Q: What chemical problem does this site pose for a binder?

A: The target, a putative CheY response regulator from Deinococcus, presents helices, strands and loops on which greasy and aromatic side chains mix with polar and charged groups. A binder has to cover the former without leaving the latter short of partners. All structures and binding effects here are model predictions, not experimental findings.

Q: Here is the target: MRPTLRILLLEPDPGDLLLVQEALSRHPAVAVTCCQCAADVLSALRDPDLTLPHLILMEPYLPKESGVDLIRTIKNDPRSGFIPLIALSSVDDMASVALAYSLGVSSYVLKPSTYKDFEARLDAMLNFWHFAGQHLPVAQ

And here is the starting minibinder, 91 residues long: MKEELAKLFEELSEVSKEAIKKMDEGDEEKVEELAKKAKELAKEIEKLTGSPFYASLFLGIEAGTDTEAKILLLEAYYTGQSVAKRIRRNQ

The two are predicted to dock like this:
Amino acid sequence: MRPTLRILLLEPDPGDLLLVQEALSRHPAVAVTCCQCAADVLSALRDPDLTLPHLILMEPYLPKESGVDLIRTIKNDPRSGFIPLIALSSVDDMASVALAYSLGVSSYVLKPSTYKDFEARLDAMLNFWHFAGQHLPVAQ
Amino acid sequence: MKEELAKLFEELSEVSKEAIKKMDEGDEEKVEELAKKAKELAKEIEKLTGSPFYASLFLGIEAGTDTEAKILLLEAYYTGQSVAKRIRRNQ
């Protein structure tokens, strides 16, 4: 049996949130903590009573706050900096993608235009990061 | 984790980065050569990990526009670097 992969999710668009949650629900070895904003993410990562996630999955381009600043904060904190951060976004200009990687994003995943492709993309990503979680350390 | 797996992730990462560079230079022949090498590496990684992740990336690279292909190649590069660093940290 595969160990549970803990995912911290920040997706501000309600339609995309529903799609991501539906895709994740097909993976019984995945536990998701949904966050509504950057403050929720930081609170979850800094809460001594909560177990750190294996993976952060987030939209970097937030409607009313800086996802860039959030990523920078997460990656500069020694408690959370080693957690793989996966950007999931429809923003496809190369400058935006390059900026995310310069901040330490592990993967920038473009949101596909169809539900079927979106589900398949998430399935492949989850299967890969289950491998990484079983064979590689999560940040202390 | 085995040194060979770390080398495969590092090599795929470097091939992906070089492919982006050659795309920007318009060197189509070199891009094709690098794409073939990347697919071979993705198959080896899939054998060792049981994950089709890189194979699915390279299908998307072949099907996409140049911009989409570059974004997916960046994903292959950075994911591979992250995993290789983690493997070597455990050795």

How do they meet?

A: Mostly through the binder's fourth helix, which runs from the target's Met94 past Tyr101 and Ser107 to Leu136. Phe53 and Tyr54, in the binder's third helix, lie against the target's Phe128.

Q: What does the edit F53Y do?

A: The modelled interaction gets stronger, and this variant becomes the best design so far. Tyr53 keeps phenylalanine's contacts with the target's Ala124, Met125 and Phe128 and adds a hydrogen bond to its Ser107. The binder's Thr79 loses touch with the target's Trp129, but a ring with a polar tip seems to suit this mixed patch.

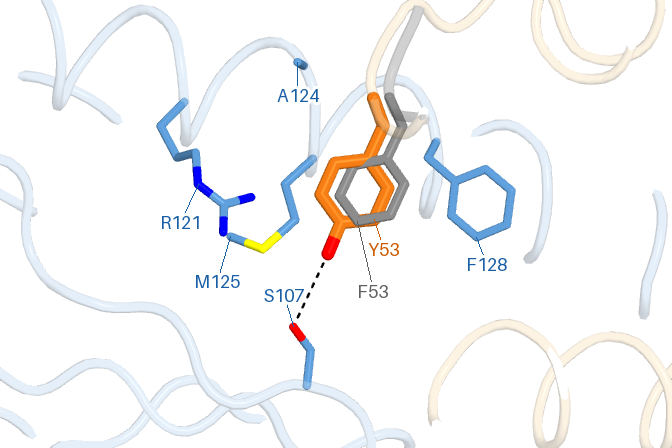
F53Y beside the target's Ser107, Ala124, Met125 and Phe128, with the old side chain gray, the new one orange and target residues blue. Here and below, any dashes link polar atoms that lie close in one sampled model; a bond that most other predictions lack is treated as absent in the text.

Q: And E75W+N90F, both in the fourth helix?

A: The pair is predicted to destabilize the complex greatly and is dropped. Glu75 had a salt bridge to the target's Arg121 and a hydrogen bond to its Ser107, while Asn90 bonded to the backbone of target Pro137. The aromatic replacements are ill suited to those roles, but no reliable binding arrangement emerges, and the blame cannot be divided.

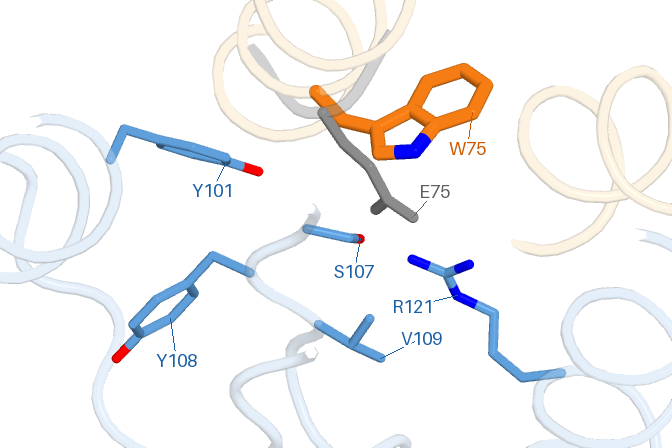
E75W laid onto the earlier design's pose, near the target's Ser107 and Arg121.

Q: How does Y53P+Y78W fare?

A: The modelled interaction gets much weaker, so both tyrosines stay. Pro53 touches only the target's Phe128, giving up Ser107, Ala124 and Met125, whereas Trp78 rests on target Tyr101 as Tyr78 did. Proline, short and awkward in helices, is the likelier cause, though it is not tested alone.

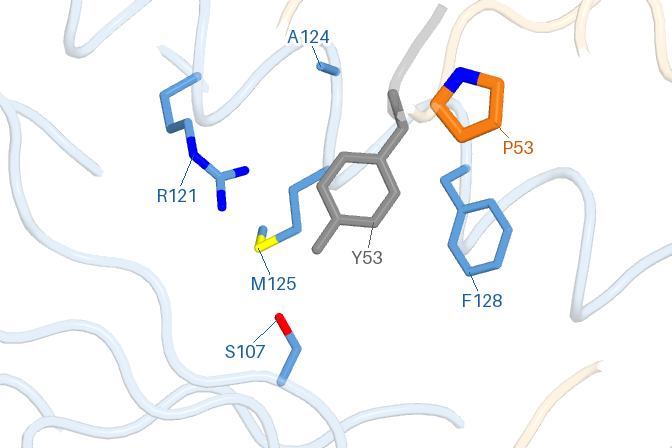
Y53P with the target's Ser107, Ala124, Met125 and Phe128.

Q: What about K70F?

A: It is predicted to destabilize the complex severely and is discarded. Lys70, in the fourth helix, only grazes the target's Met94, and the variant has no dependable placement on the target. So faint a contact does not explain so large a loss.

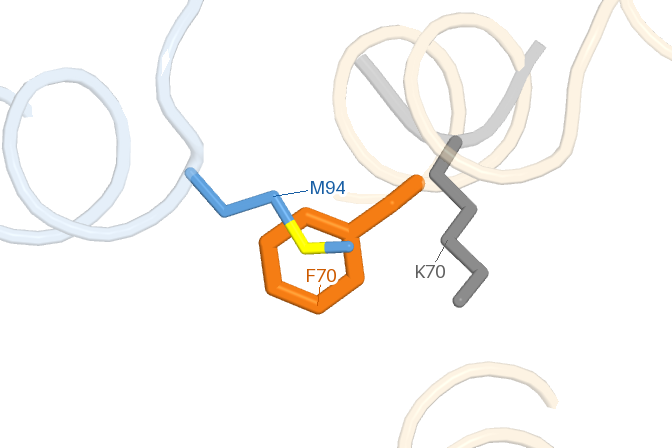
K70F next to the target's Met94.

Q: What follows from R86W, farther along that helix?

A: The modelled interaction gets weaker, and Arg86 is kept. Arginine lies against the target's Leu136 and hydrogen-bonds to its backbone. Tryptophan touches target Trp129, Ala132 and Leu136 but lacks that bond, and the binder's Tyr53 loses contact with target Phe128. The wider coverage, even with new backbone bonds from binder Thr79 to target Ser106, apparently does not compensate.

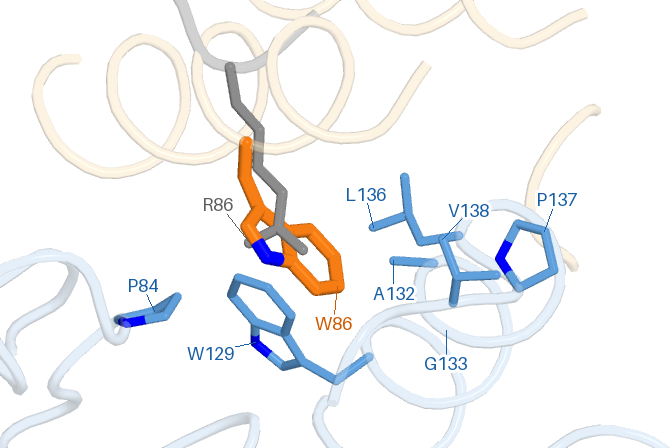
R86W among the target's Trp129, Ala132, Leu136 and Pro137.

Q: What happens with E75M?

A: The modelled interaction gets far weaker, and the edit is rejected. No trustworthy arrangement is found. Methionine has roughly glutamate's reach but no charge, which suggests that length cannot substitute for the polar pairing with the target's Arg121 and Ser107.

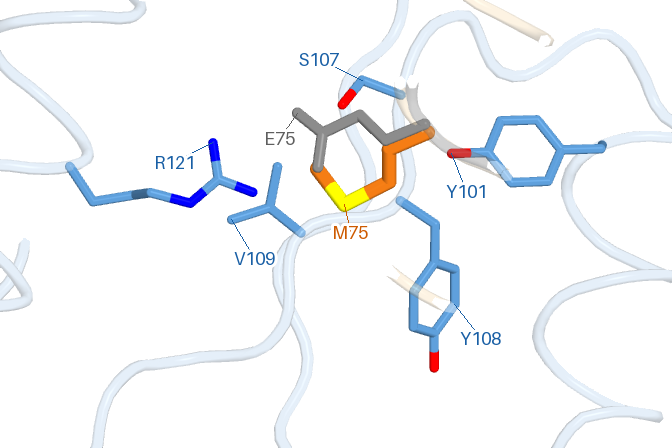
E75M laid onto the earlier design's pose, by the target's Ser107 and Arg121.

Q: And Y53K+T79E?

A: Together they are predicted to destabilize the complex heavily, and neither is kept. Tyr53 covered the target's Ala124, Met125 and Phe128, and both it and the fourth helix's Thr79 met target Ser107. Burying two new charges there could be costly, but the variant's placement is too uncertain to show that, and either edit might be responsible.

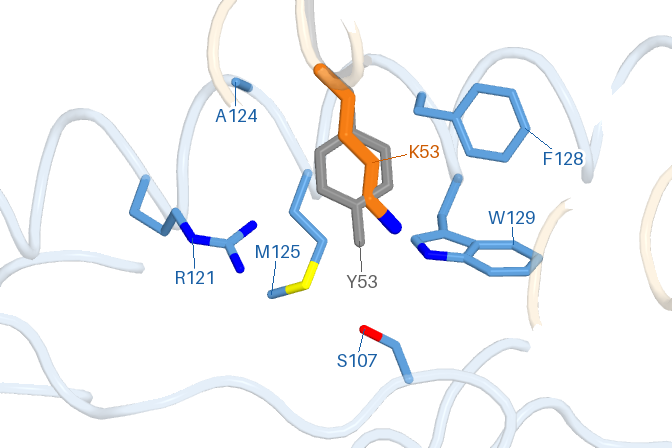
Y53K laid onto the earlier design's pose, with the target's Ser107, Ala124, Met125 and Phe128.

Q: How does E75N turn out?

A: The modelled interaction gets much weaker, again with no clear binding arrangement, so Glu75 remains. Asparagine can form hydrogen bonds, but it is shorter and neutral. Polarity alone seems insufficient opposite the target's Arg121.

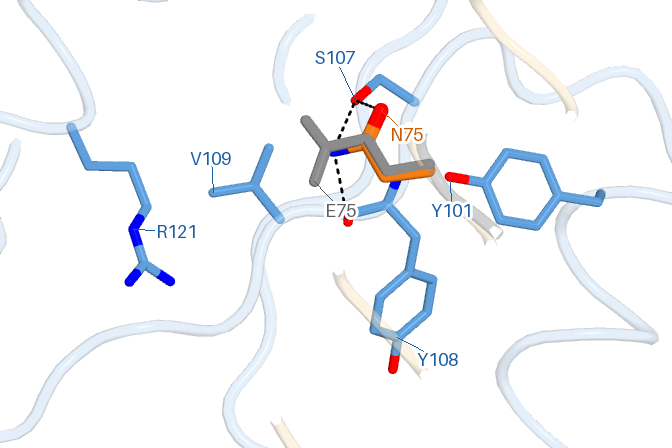
E75N near the target's Ser107 and Arg121.

Q: What comes of S51A+S82L?

A: This pair is predicted to stabilize the complex and gives the new best design so far. In the loop before the third helix, Ser51 bonded to the backbone of the target's Ala124 and Phe128, while Ala51 makes no consistent contact here. In the fourth helix, Ser82 merely brushed target Ser106, but Leu82 settles against target Trp129. Burying leucine on that ring could outweigh the lost bonds, although other contacts shift too and neither edit is isolated.

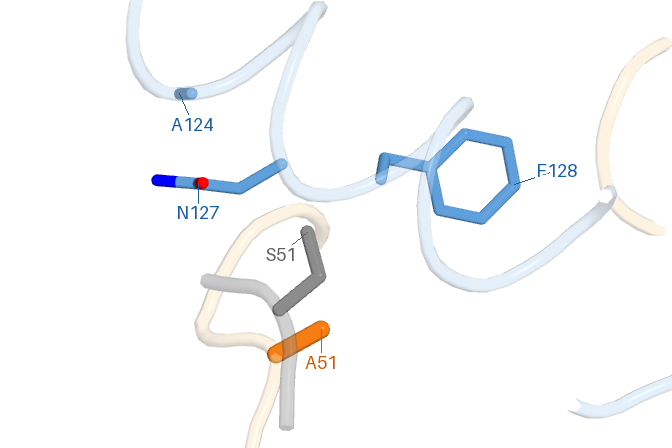
S51A beside the target's Ala124, Asn127 and Phe128.

Q: What does P52D do in the same loop?

A: The modelled interaction gets stronger, and Asp52 is carried forward. Proline had no lasting target contact, and aspartate only skims the target's Ala124. Elsewhere, the binder's Thr79 gains a hydrogen bond to target Ser107, and both Thr79 and binder Val83 now meet target Trp129. The benefit may be indirect, perhaps through a loop that lets the helices seat differently.

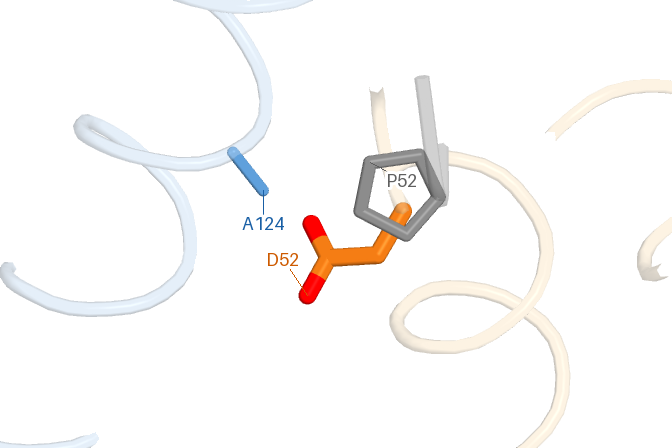
P52D near the target's Ala124.

Q: And Y54E+E75D+I87L?

A: The combination is predicted to destabilize the complex and is set aside. Glu54 gives up tyrosine's contact with the target's Phe128. Asp75 hydrogen-bonds to target Ser107 but lacks the salt bridge to Arg121, perhaps because it is too short. Leu87 touches target His135 just as isoleucine did. The first two edits look the more costly, though their effects cannot be separated.

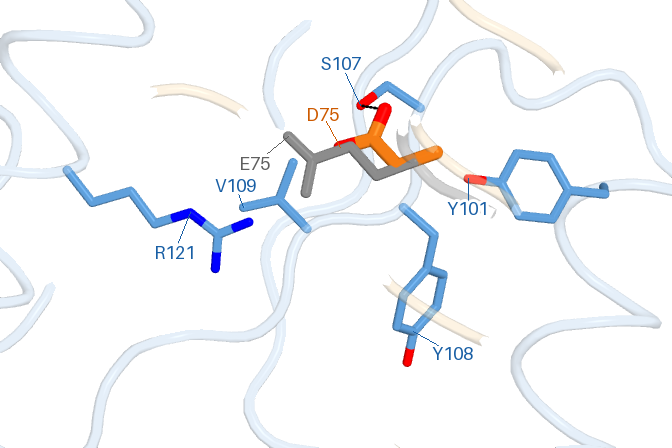
E75D with the target's Ser107, Val109 and Arg121.

Q: What about K2M+I61A+A63E?

A: The modelled interaction gets stronger, making this the best design so far. In the first helix, Met2 lies against the target's His135, which lysine hardly reached. Positions 61 and 63, in the third helix, make no regular target contact before or after. The binder's Glu75 regains its bond to target Ser107, and its Glu68 no longer sits close to the like-charged target Asp92. Any of these changes may help, so no single edit earns the credit.

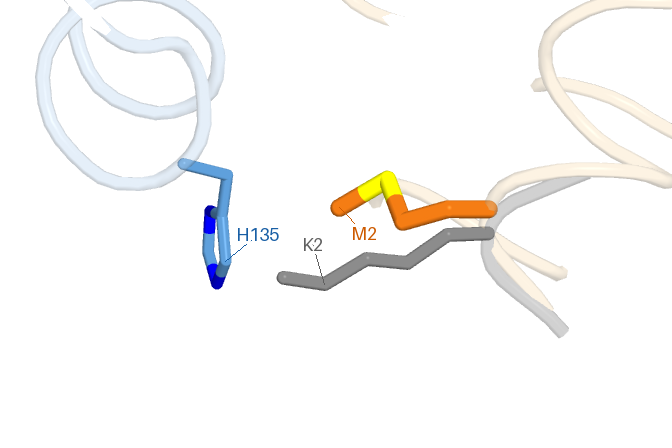
K2M beside the target's His135.

Q: How does Y54F compare?

A: The modelled interaction is about the same, and Tyr54 stays. Either ring rests on the target's Phe128, so the hydroxyl appears dispensable. The bond from binder Glu75 to target Ser107 disappears at no evident cost.

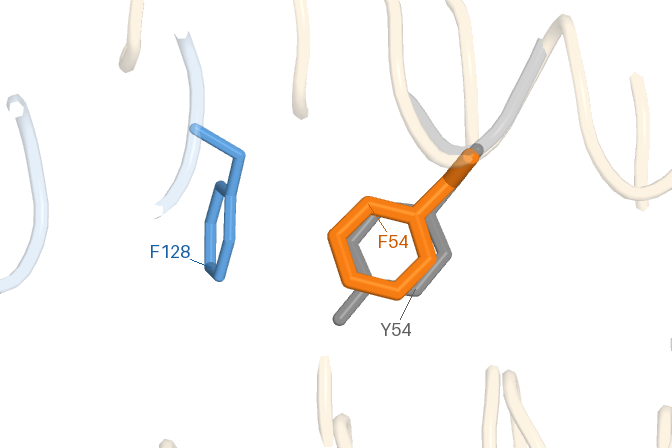
Y54F against the target's Phe128.

Q: What is the effect of L74F?

A: It is predicted to destabilize the complex sharply and is not adopted. Leu74, in the fourth helix, sits against the target's Tyr101. Phe74 keeps that contact and adds target Met94, which now meets binder Lys70 instead of Thr67. The bulkier ring may disturb the helix's fit, but the contacts do not account for the size of the loss.

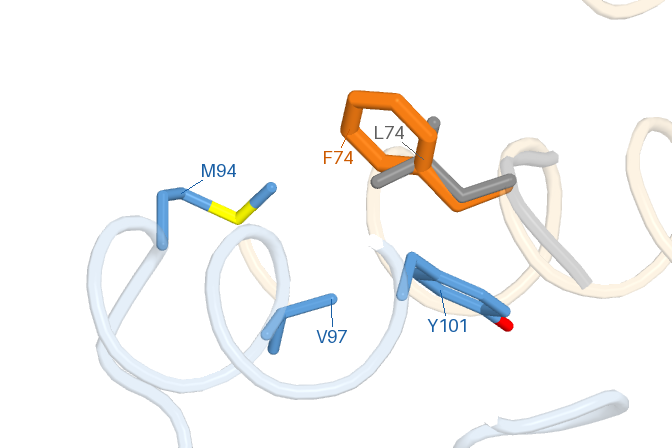
L74F among the target's Met94, Val97 and Tyr101.

Q: And Y54F+Y78H+N90Q?

A: Predicted stability is essentially unchanged, so the best design so far stands. Phe54 still meets the target's Phe128, and His78 takes over tyrosine's contact with target Tyr101. Gln90 just reaches target Pro137, where Asn90 by now has no steady contact. Swapping ring for ring seems to preserve the fit.

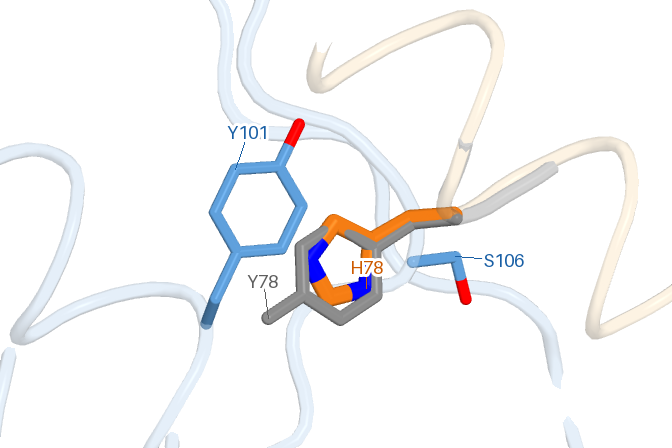
Y78H with the target's Tyr101 and Ser106.

Q: What does Y54F+Y78H give?

A: The modelled interaction holds about level, and these edits are not carried forward. Both rings keep their partners, and the bond from binder Glu75 to target Ser107 is again absent. Comparison with the previous variant suggests that N90Q adds little, and comparison with Y54F alone suggests that histidine is tolerated at 78.

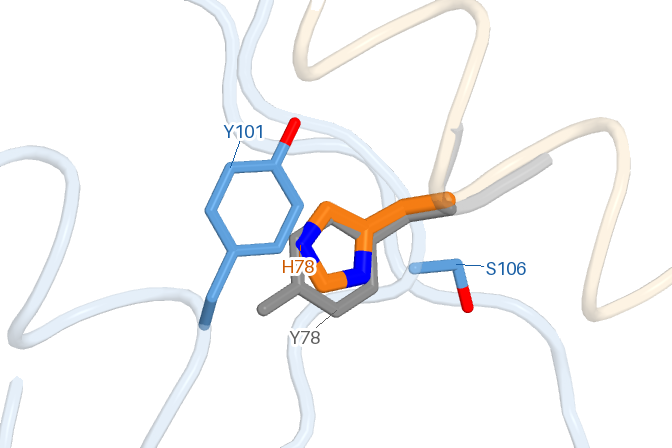
Y78H alongside the target's Tyr101 and Ser106.

Q: Which design comes out best overall?

A: The one carrying K2M+S51A+P52D+F53Y+I61A+A63E+S82L. Its modelled interaction is far stronger than the starting design's, and its interface is predicted with confidence.

Its sequence is: MMEELAKLFEELSEVSKEAIKKMDEGDEEKVEELAKKAKELAKEIEKLTGADYYASLFLGAEEGTDTEAKILLLEAYYTGQLVAKRIRRNQ

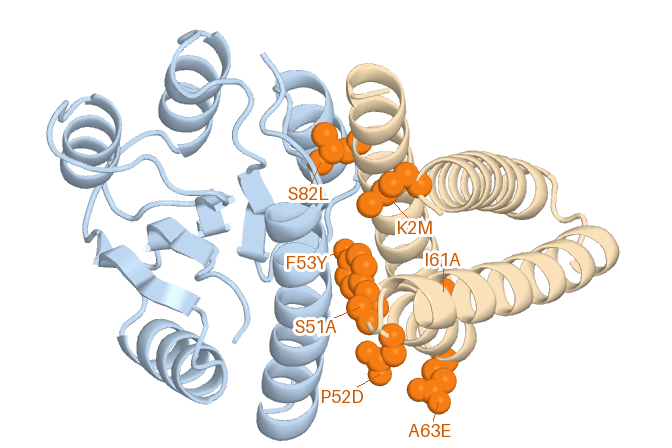
The whole final complex, with the target pale blue, the binder pale orange and side chains that differ from the start as orange spheres.

Q: What does this target want from a binder?

A: The predictions favor a largely nonpolar face with a well-placed charge. Glutamate at binder position 75 pairs with the target's Arg121, and every variant replacing it fares worse, while its bond to Ser107 appears optional. Rings at binder positions 53 and 54 cover target Phe128. Tyrosine is preferred at 53, although its bond to Ser107 is not seen in the final complex, and phenylalanine serves equally at 54.

Along the fourth helix, Ile71 meets the target's Met94, Val97 and Leu110, while Leu74 and a tyrosine or histidine at 78 meet its Tyr101. Thr79 and Leu82 cover target Trp129, Val83 and Ile87 touch target Leu136, and Arg86 bonds to the target's backbone. Outside that helix, aspartate is favored over proline at 52.

The predictions argue against neutral residues at 75, phenylalanine at 70 or 74, tryptophan at 86 and, less certainly, giving up the rings at 53 and 54.